# Fitting a minibinder to the helical face of a RelE/ParE toxin

The surface to be covered is mostly helical, with charged and polar side chains scattered among prolines and aromatic rings. It belongs to a bacterial RelE/ParE family toxin from a type II toxin-antitoxin system, and an 87-residue minibinder lays two helices against it.

Target sequence: MKGCELSPEARDDLQEIWTYIASDNPGAADKLEEDIYAACEFLSENPHVGHKRPDLTDEPVRFWPVRGHYLVMYLPDTKPLKIVRILQGARDASSQLQS

Starting binder: KITKKEAYKIFRQLRRRFYEKVKKFKKRTRKKAKKYERKFAKIYKKLFKAAEAADDDDDDDEASNLLDELQDVLNELEDFLDNVDDD

The predicted pose of the binder on its target:
Amino acid sequence: MKGCELSPEARDDLQEIWTYIASDNPGAADKLEEDIYAACEFLSENPHVGHKRPDLTDEPVRFWPVRGHYLVMYLPDTKPLKIVRILQGARDASSQLQS
Amino acid sequence: KITKKEAYKIFRQLRRRFYEKVKKFKKRTRKKAKKYERKFAKIYKKLFKAAEAADDDDDDDEASNLLDELQDVLNELEDFLDNVDDD
């Protein structure tokens, strides 16, 4: 977890994802959470590997997929790396970014 | 007194125990389960906020108190399940 910081909104996103999976399988929820944290650490060392999505937002954020279903949205030019949201897929991302 | 790292570790243990109990709510008591889930979430959001403000040093009484509150919600959930599922 060094080198990155989850925003309050990203922490809420992560807990909602964890809770959804944990209702069926808490162990799988823990594994996904670990994968997301590992991705965030990787992004802190490689901030520009994620993709810009100008179709979704004009903000200077990038998106990185985790397990094909989740997108880590982050600000690549921040230290520590700021994780802004953790979204479920591209379709869900546009609705979550409307606030 | 606990550090930020220890607080997150304890939180994850409590969260896991909490949601293992929530699985027992399945169908008939689903609204009650969501009520407990909201109560639990309200408290852990405060815990995250306190940990963010405290940074990496050891803090402490607020985080410890919030963990106690999470344990209390887990205890309430456990008591509820013991009384309702026998019905």

Every structure and binding outcome here comes from computation, not from experiment. Each step mutates the running best, which is initially the starting binder. Residues belong to the binder unless marked as the target's.

## The helices facing target Q15, D30 and E33

Step 1. What do E20H and Y44S do, given that E20 grazes target P26 and Y44 rests on target Q15?

Prediction: They diminish binding, and no reliable pose emerges. The old contacts do not reveal which mutation is responsible.

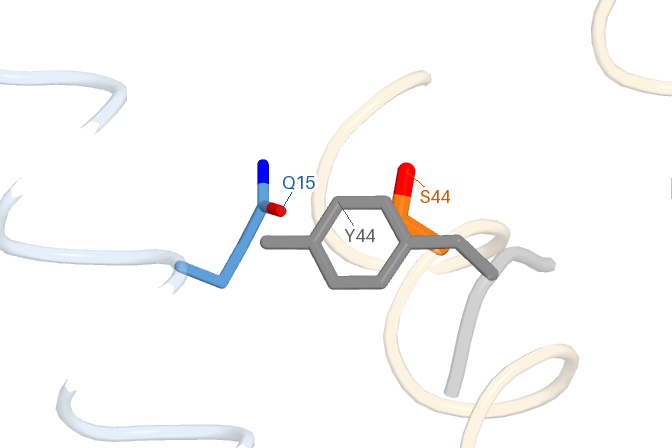
Y44S beside target Q15, with the old side chain gray, the new one orange and the target blue. Here and below, any dashes link polar atoms that lie close in one sampled model; only those that persist from model to model count as bonds in the text.

Step 2. R15 hydrogen-bonds to target Q15, lies against target W18 and forms a salt bridge with target E33. R16 touches target P26 and pairs with target D30, R12 grazes target E33, and E52 sits by target P8 and E5. What follows from R12Y, R15L, R16Y and E52V?

Prediction: The set is very harmful, leaving the binder's placement uncertain. Neutral side chains cannot form salt bridges, a likely part of the cost.

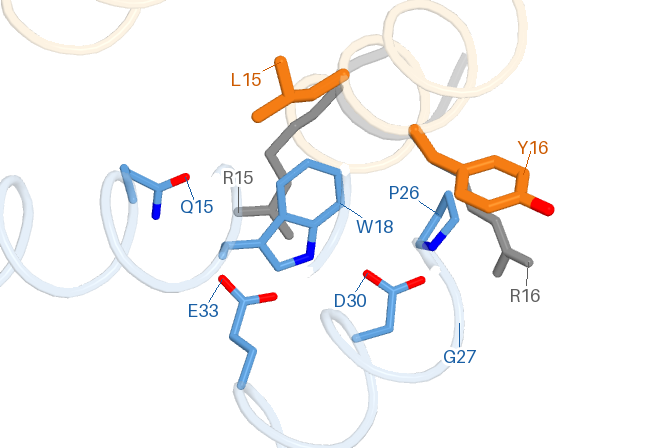
R15L and R16Y near target W18, P26, D30 and E33.

Step 3. How about R15M and E20Y, replacing the partner of target E33 and a light contact with target P26?

Prediction: Binding is greatly diminished, with no dependable pose. Methionine is long and flexible like arginine, which suggests that reach alone is insufficient.

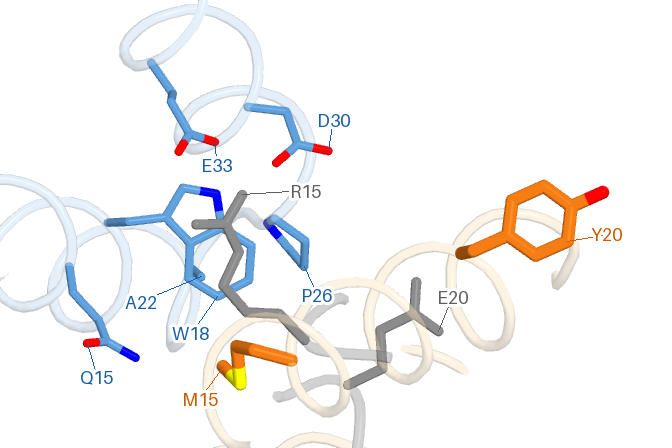
R15M and E20Y with target Q15, W18, P26 and E33.

Step 4. R16 pairs with target D30, while K45 only brushes target D12. What happens with R16F and K45L?

Prediction: This pair is very harmful, and the pose is unresolved. Losing positive charge beside target D30 is a plausible cause.

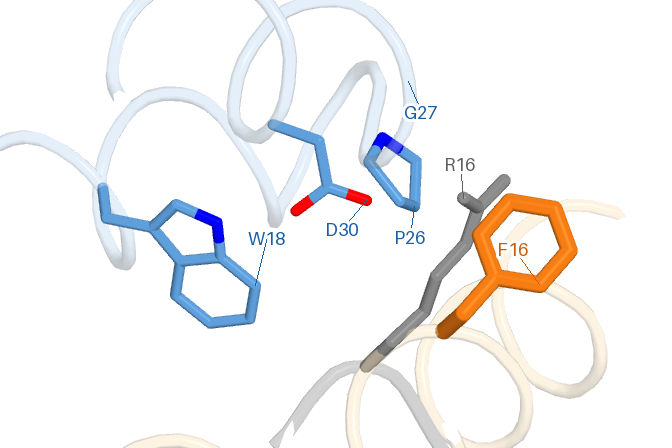
R16F among target W18, P26, G27 and D30.

Step 5. What if R12L, R15Y, Y44E and F48S come together? Both arginines reach target E33, Y44 meets target Q15, and F48 covers target R11 and Q15.

Prediction: They sharply diminish binding, and no clear arrangement remains. Much of the packing around target Q15 changes at once, which may contribute.

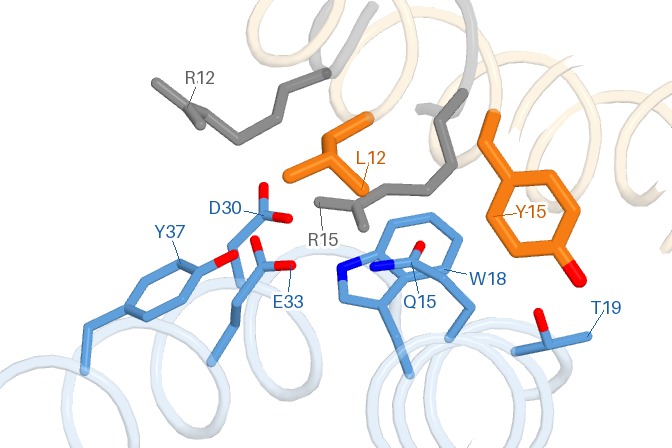
R15Y and R12L near target Q15, W18, E33 and Y37.

Step 6. Y8 just reaches target R11, as R12 does target E33. How do Y8W and R12Y fare?

Prediction: The effect is very harmful, with no trustworthy pose. Such faint contacts do not explain so large a loss.

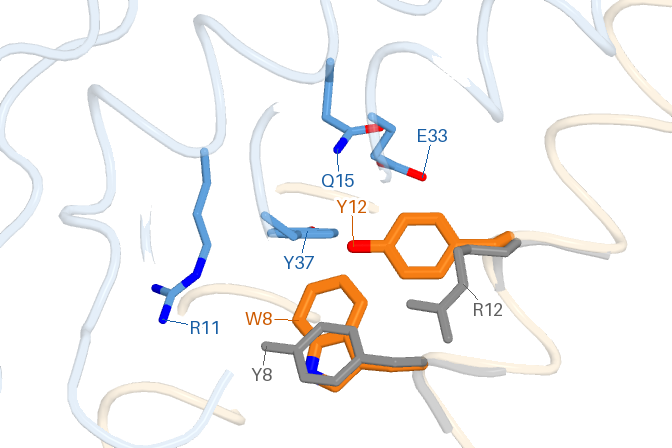
R12Y and Y8W with target R11, Q15, E33 and Y37.

Step 7. What comes of R12H and R16L, which replace the arginines near target E33 and D30?

Prediction: Binding is strongly diminished and the placement is unclear. Leucine is uncharged and histidine mostly so, probably a poor match for this acidic patch.

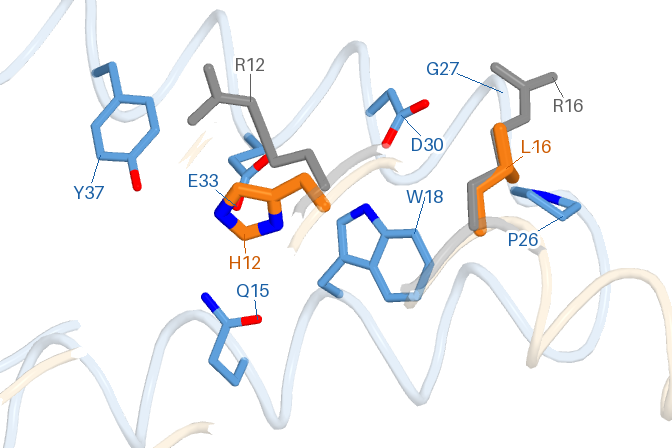
R12H and R16L near target P26, D30, E33 and Y37.

Step 8. R15F and E20W put rings where R15 meets target Q15, W18 and E33 and where E20 skims target P26. What is the result?

Prediction: They are very harmful, giving no settled pose. Phenylalanine could lie against tryptophan, but presumably cannot make up for arginine's polar bonds.

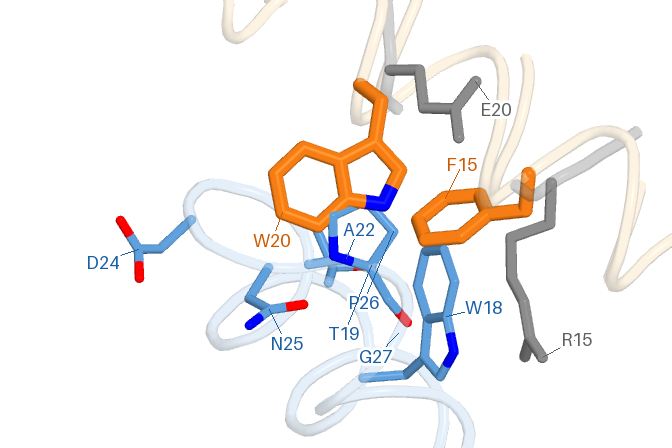
R15F and E20W with target W18, T19, A22 and P26.

## Helix 2 and the edge near target P26

Step 9. F48 lies across target R11 and Q15, E20 skims target P26, and A54, in a loop, has no consistent partner. What do E20H, F48L and A54L change?

Prediction: The combination is harmful. Without a reliable pose, the cause stays open.

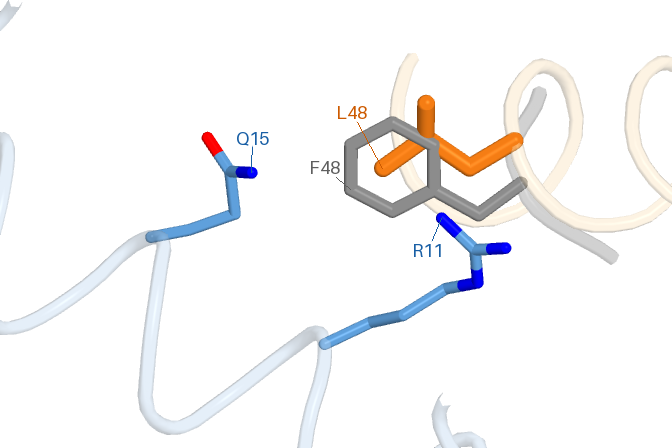
F48L beside target R11 and Q15.

Step 10. What about K23R and Y44L, where K23 leans on target P26 and Y44 on target Q15?

Prediction: These diminish binding and leave the pose in doubt. Charge is preserved, so altered shape may be responsible.

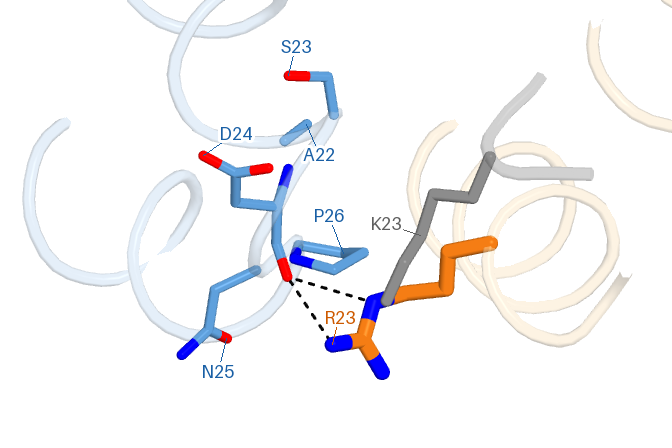
K23R alongside target A22 through P26.

Step 11. T3, K5 and A41 make no lasting contact with the target. What do T3N, K5Y and A41K bring?

Prediction: They boost binding and enter the running best. K41 forms a salt bridge with target E16, Y5 brushes target K2, and N3 remains unengaged. The new charge pair is the likeliest contributor, though it is not tested alone.

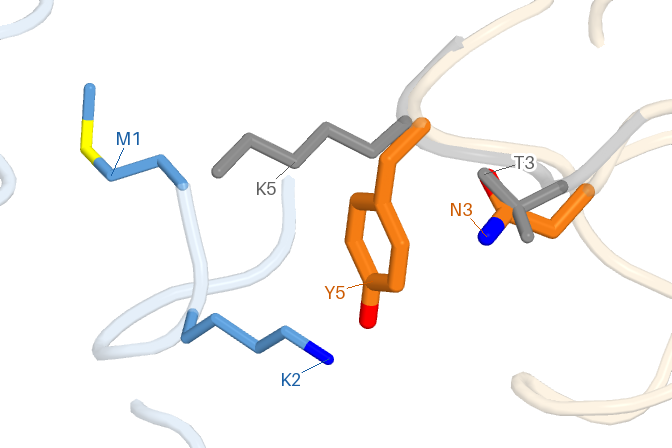
K5Y and T3N with target M1 and K2.

Step 12. R12 now skims target E33 and Y37, K23 hydrogen-bonds to the backbone of target D24, F48 covers target R11 and Q15, and E52 has no regular partner. How do R12M, K23E, F48D and E52A play out?

Prediction: The set is very harmful, with no convincing pose. A more negative binder may be repelled by the target's nearby acids.

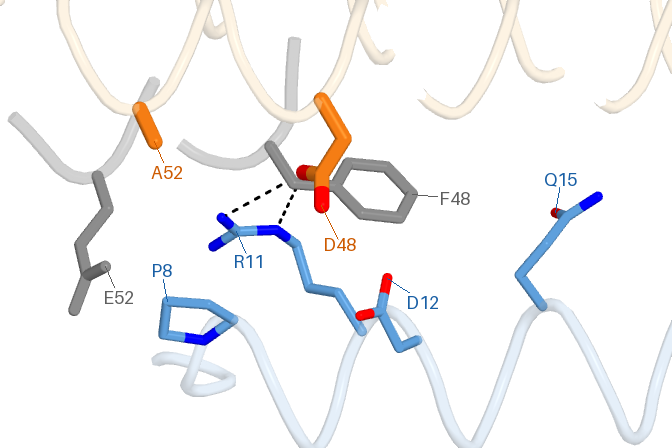
F48D and E52A near target P8, R11, D12 and Q15.

Step 13. What happens when K41V and Y44L replace the lysine paired with target E16 and the ring on target Q15?

Prediction: Binding is diminished. V41 and L44 each only graze target Q15, so the lost salt bridge, perhaps with looser packing, could explain it.

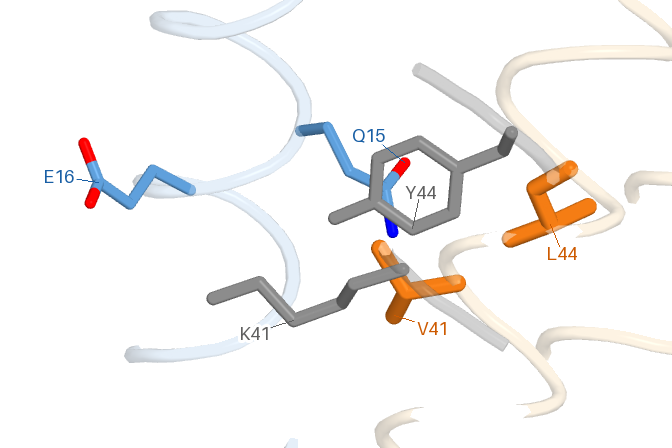
K41V and Y44L beside target Q15 and E16.

Step 14. E20 rests on target P26, K23 bonds to the backbone of target D24, Y44 meets target Q15, and E52 is free. What is the effect of E20H, K23Y, Y44S and E52A?

Prediction: Together they are helpful, and all are carried forward. Y23 hydrogen-bonds to the backbone of target T19 and lies against target A22 and S23. A52, F48 and K49 settle on target P8, while H20 and S44 make no steady contact.

Since E20H and Y44S are predicted to be harmful as a pair in step 1, the gain plausibly comes from tyrosine's broad ring, the removal of an acid near target P8, or both.

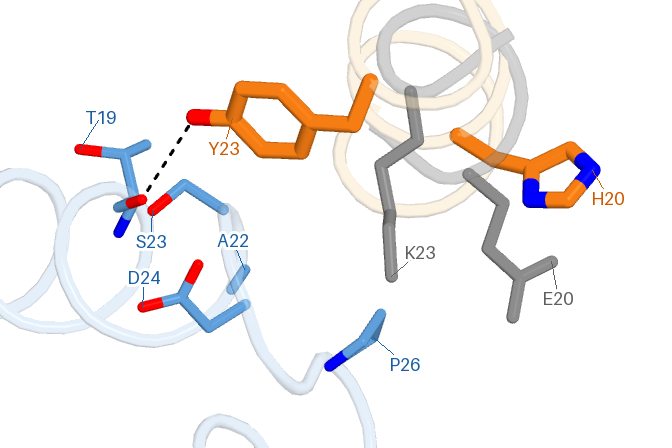
K23Y and E20H with target T19, A22, S23, D24 and P26.

## From target P8 across to W18 and D30

Step 15. Y19 sits against target W18 and T19, F48 spans target P8, R11, D12 and Q15, and A52 touches target P8. Where do Y19Q, F48S and A52I lead?

Prediction: They greatly diminish binding, and the pose becomes uncertain. Trading aromatic rings for smaller polar groups probably sacrifices buried surface.

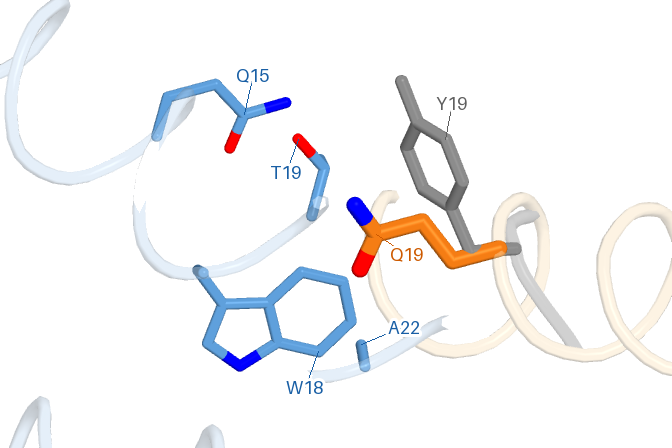
Y19Q among target Q15, W18, T19 and A22.

Step 16. With F48 still spanning that patch and A52 on target P8, what do F48L and A52N do?

Prediction: Binding gets a boost, making this the running best. The pose shifts, leaving L48 on target Q15 and N52 on target P8. Y5 gains a hydrogen bond to target E5, and R16 and Y19 gain packing on target D30 and A22, respectively.

In exchange, K4 loses a salt bridge to target E5, Y8 a hydrogen bond to target R11, and R15 its packing on target Q15. The benefit may lie in the overall repositioning, since F48L also appears in the unfavorable step 9.

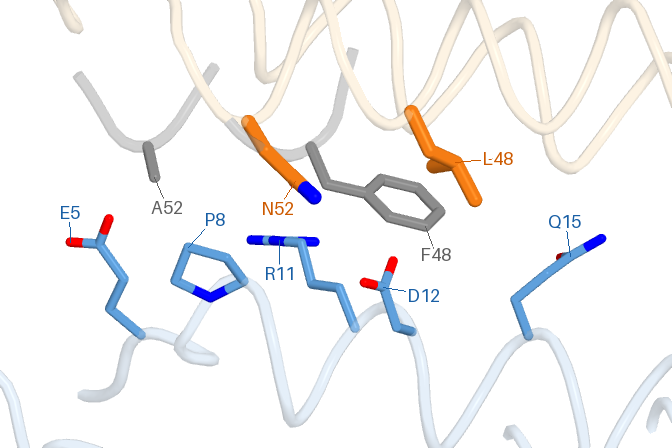
F48L and A52N with target E5, P8, R11, D12 and Q15.

Step 17. R15 still engages target Q15, W18 and E33, and L48 touches target Q15. What of R15I with the reversal L48F?

Prediction: This is very harmful, yielding no firm pose. Earlier running bests accommodate F48, so suspicion falls mainly on losing the arginine.

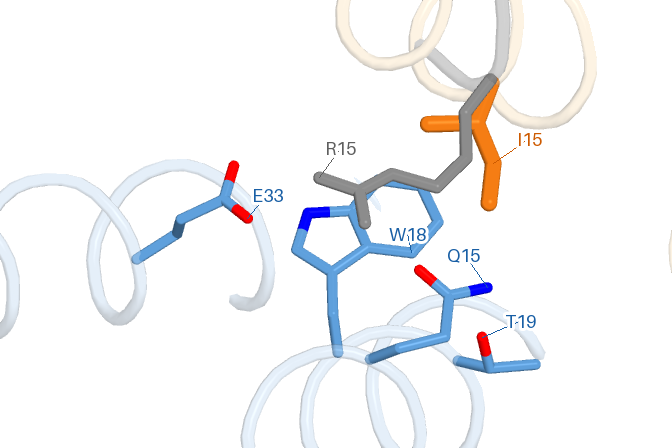
R15I near target Q15, W18, T19 and E33.

Step 18. How does the design respond to R16K and L48M, with R16 salt-bridged to target D30 and L48 against target Q15?

Prediction: The pair is helpful and joins the running best. K16 lies against target D30 without the salt bridge, and M48 reaches target R11 as well as Q15. Target S23 gains packing from Y19 and a hydrogen bond from E37. Flexible methionine may fit more closely, while lysine keeps a positive charge near the acid.

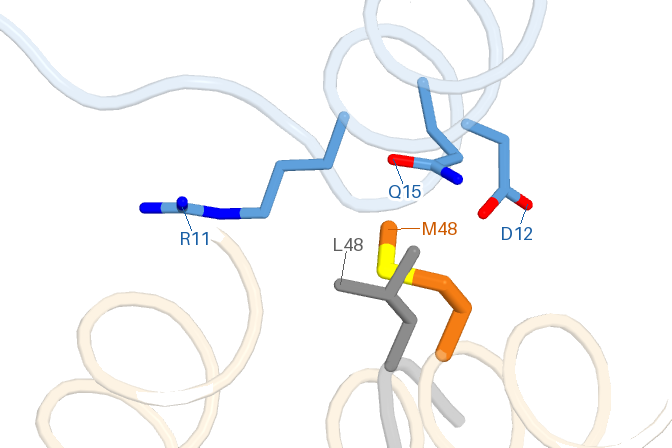
L48M beside target R11, D12 and Q15.

Step 19. Y5 hydrogen-bonds to target E5, R12 sits near the likewise positive target R11, and R15 holds target Q15, W18 and E33. What do Y5E, R12D and R15L produce?

Prediction: Binding is heavily diminished. The binder's new E5 pairs with target R11, its D12 grazes target Q15, and L15 keeps only target W18. K16 leaves target D30 for target W18 and E33, and E37 loses its bond to target S23. The new charge pairs apparently cannot replace what is lost.

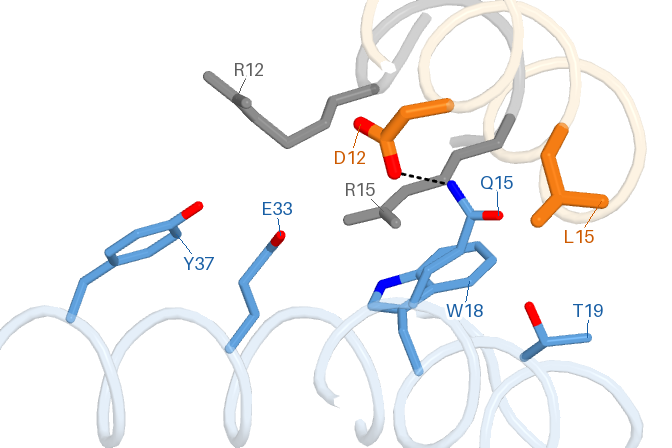
R15L and R12D with target Q15, W18, E33 and Y37.

## The whole interface

The best design comes from step 18 and is predicted to bind far better than the start. It carries T3N, K5Y, R16K, E20H, K23Y, A41K, Y44S, F48M and E52N.

Final binder: KINKYEAYKIFRQLRKRFYHKVYKFKKRTRKKAKKYERKFKKISKKLMKAANAADDDDDDDEASNLLDELQDVLNELEDFLDNVDDD

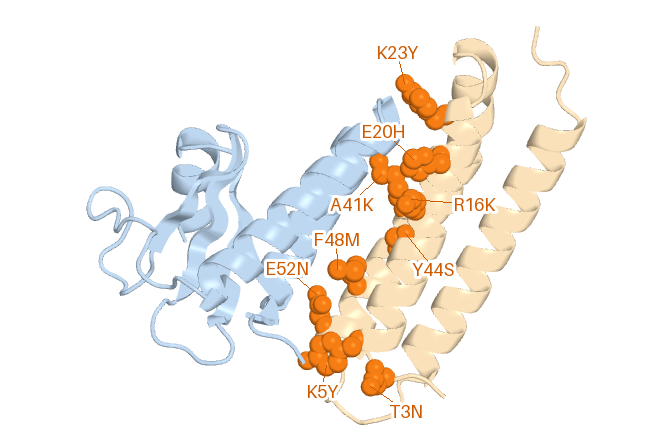
The final complex, with the target pale blue, the binder pale orange and side chains that differ from the start as orange spheres.

The predictions favor a helix 1 that meets the target's acids with positive charge. Arginine at 15 combines a hydrogen bond to target Q15, packing on target W18 and a salt bridge to target E33. Position 16 suits lysine or arginine beside target D30. Arginine at 12 also looks worth keeping, although its contacts do not show why.

Around this center, the predictions favor rings: Y8 on target R11, F11 on target Q15, Y19 on target W18, A22 and S23, and Y23, in its final placement, on target D24 and P26. On helix 2, they prefer a hydrophobic residue such as methionine at 48, and lysine at 41, which ends up against target T19. Polar groups complete the rim, with Y5, H20, E37 and N52 hydrogen-bonding to target E5, D30, S23 and D12, respectively.

No mutation is tested alone, so these preferences remain inferences. The predictions argue most consistently against replacing R12 or R15, putting an uncharged residue at 16, or placing serine or aspartate at 48.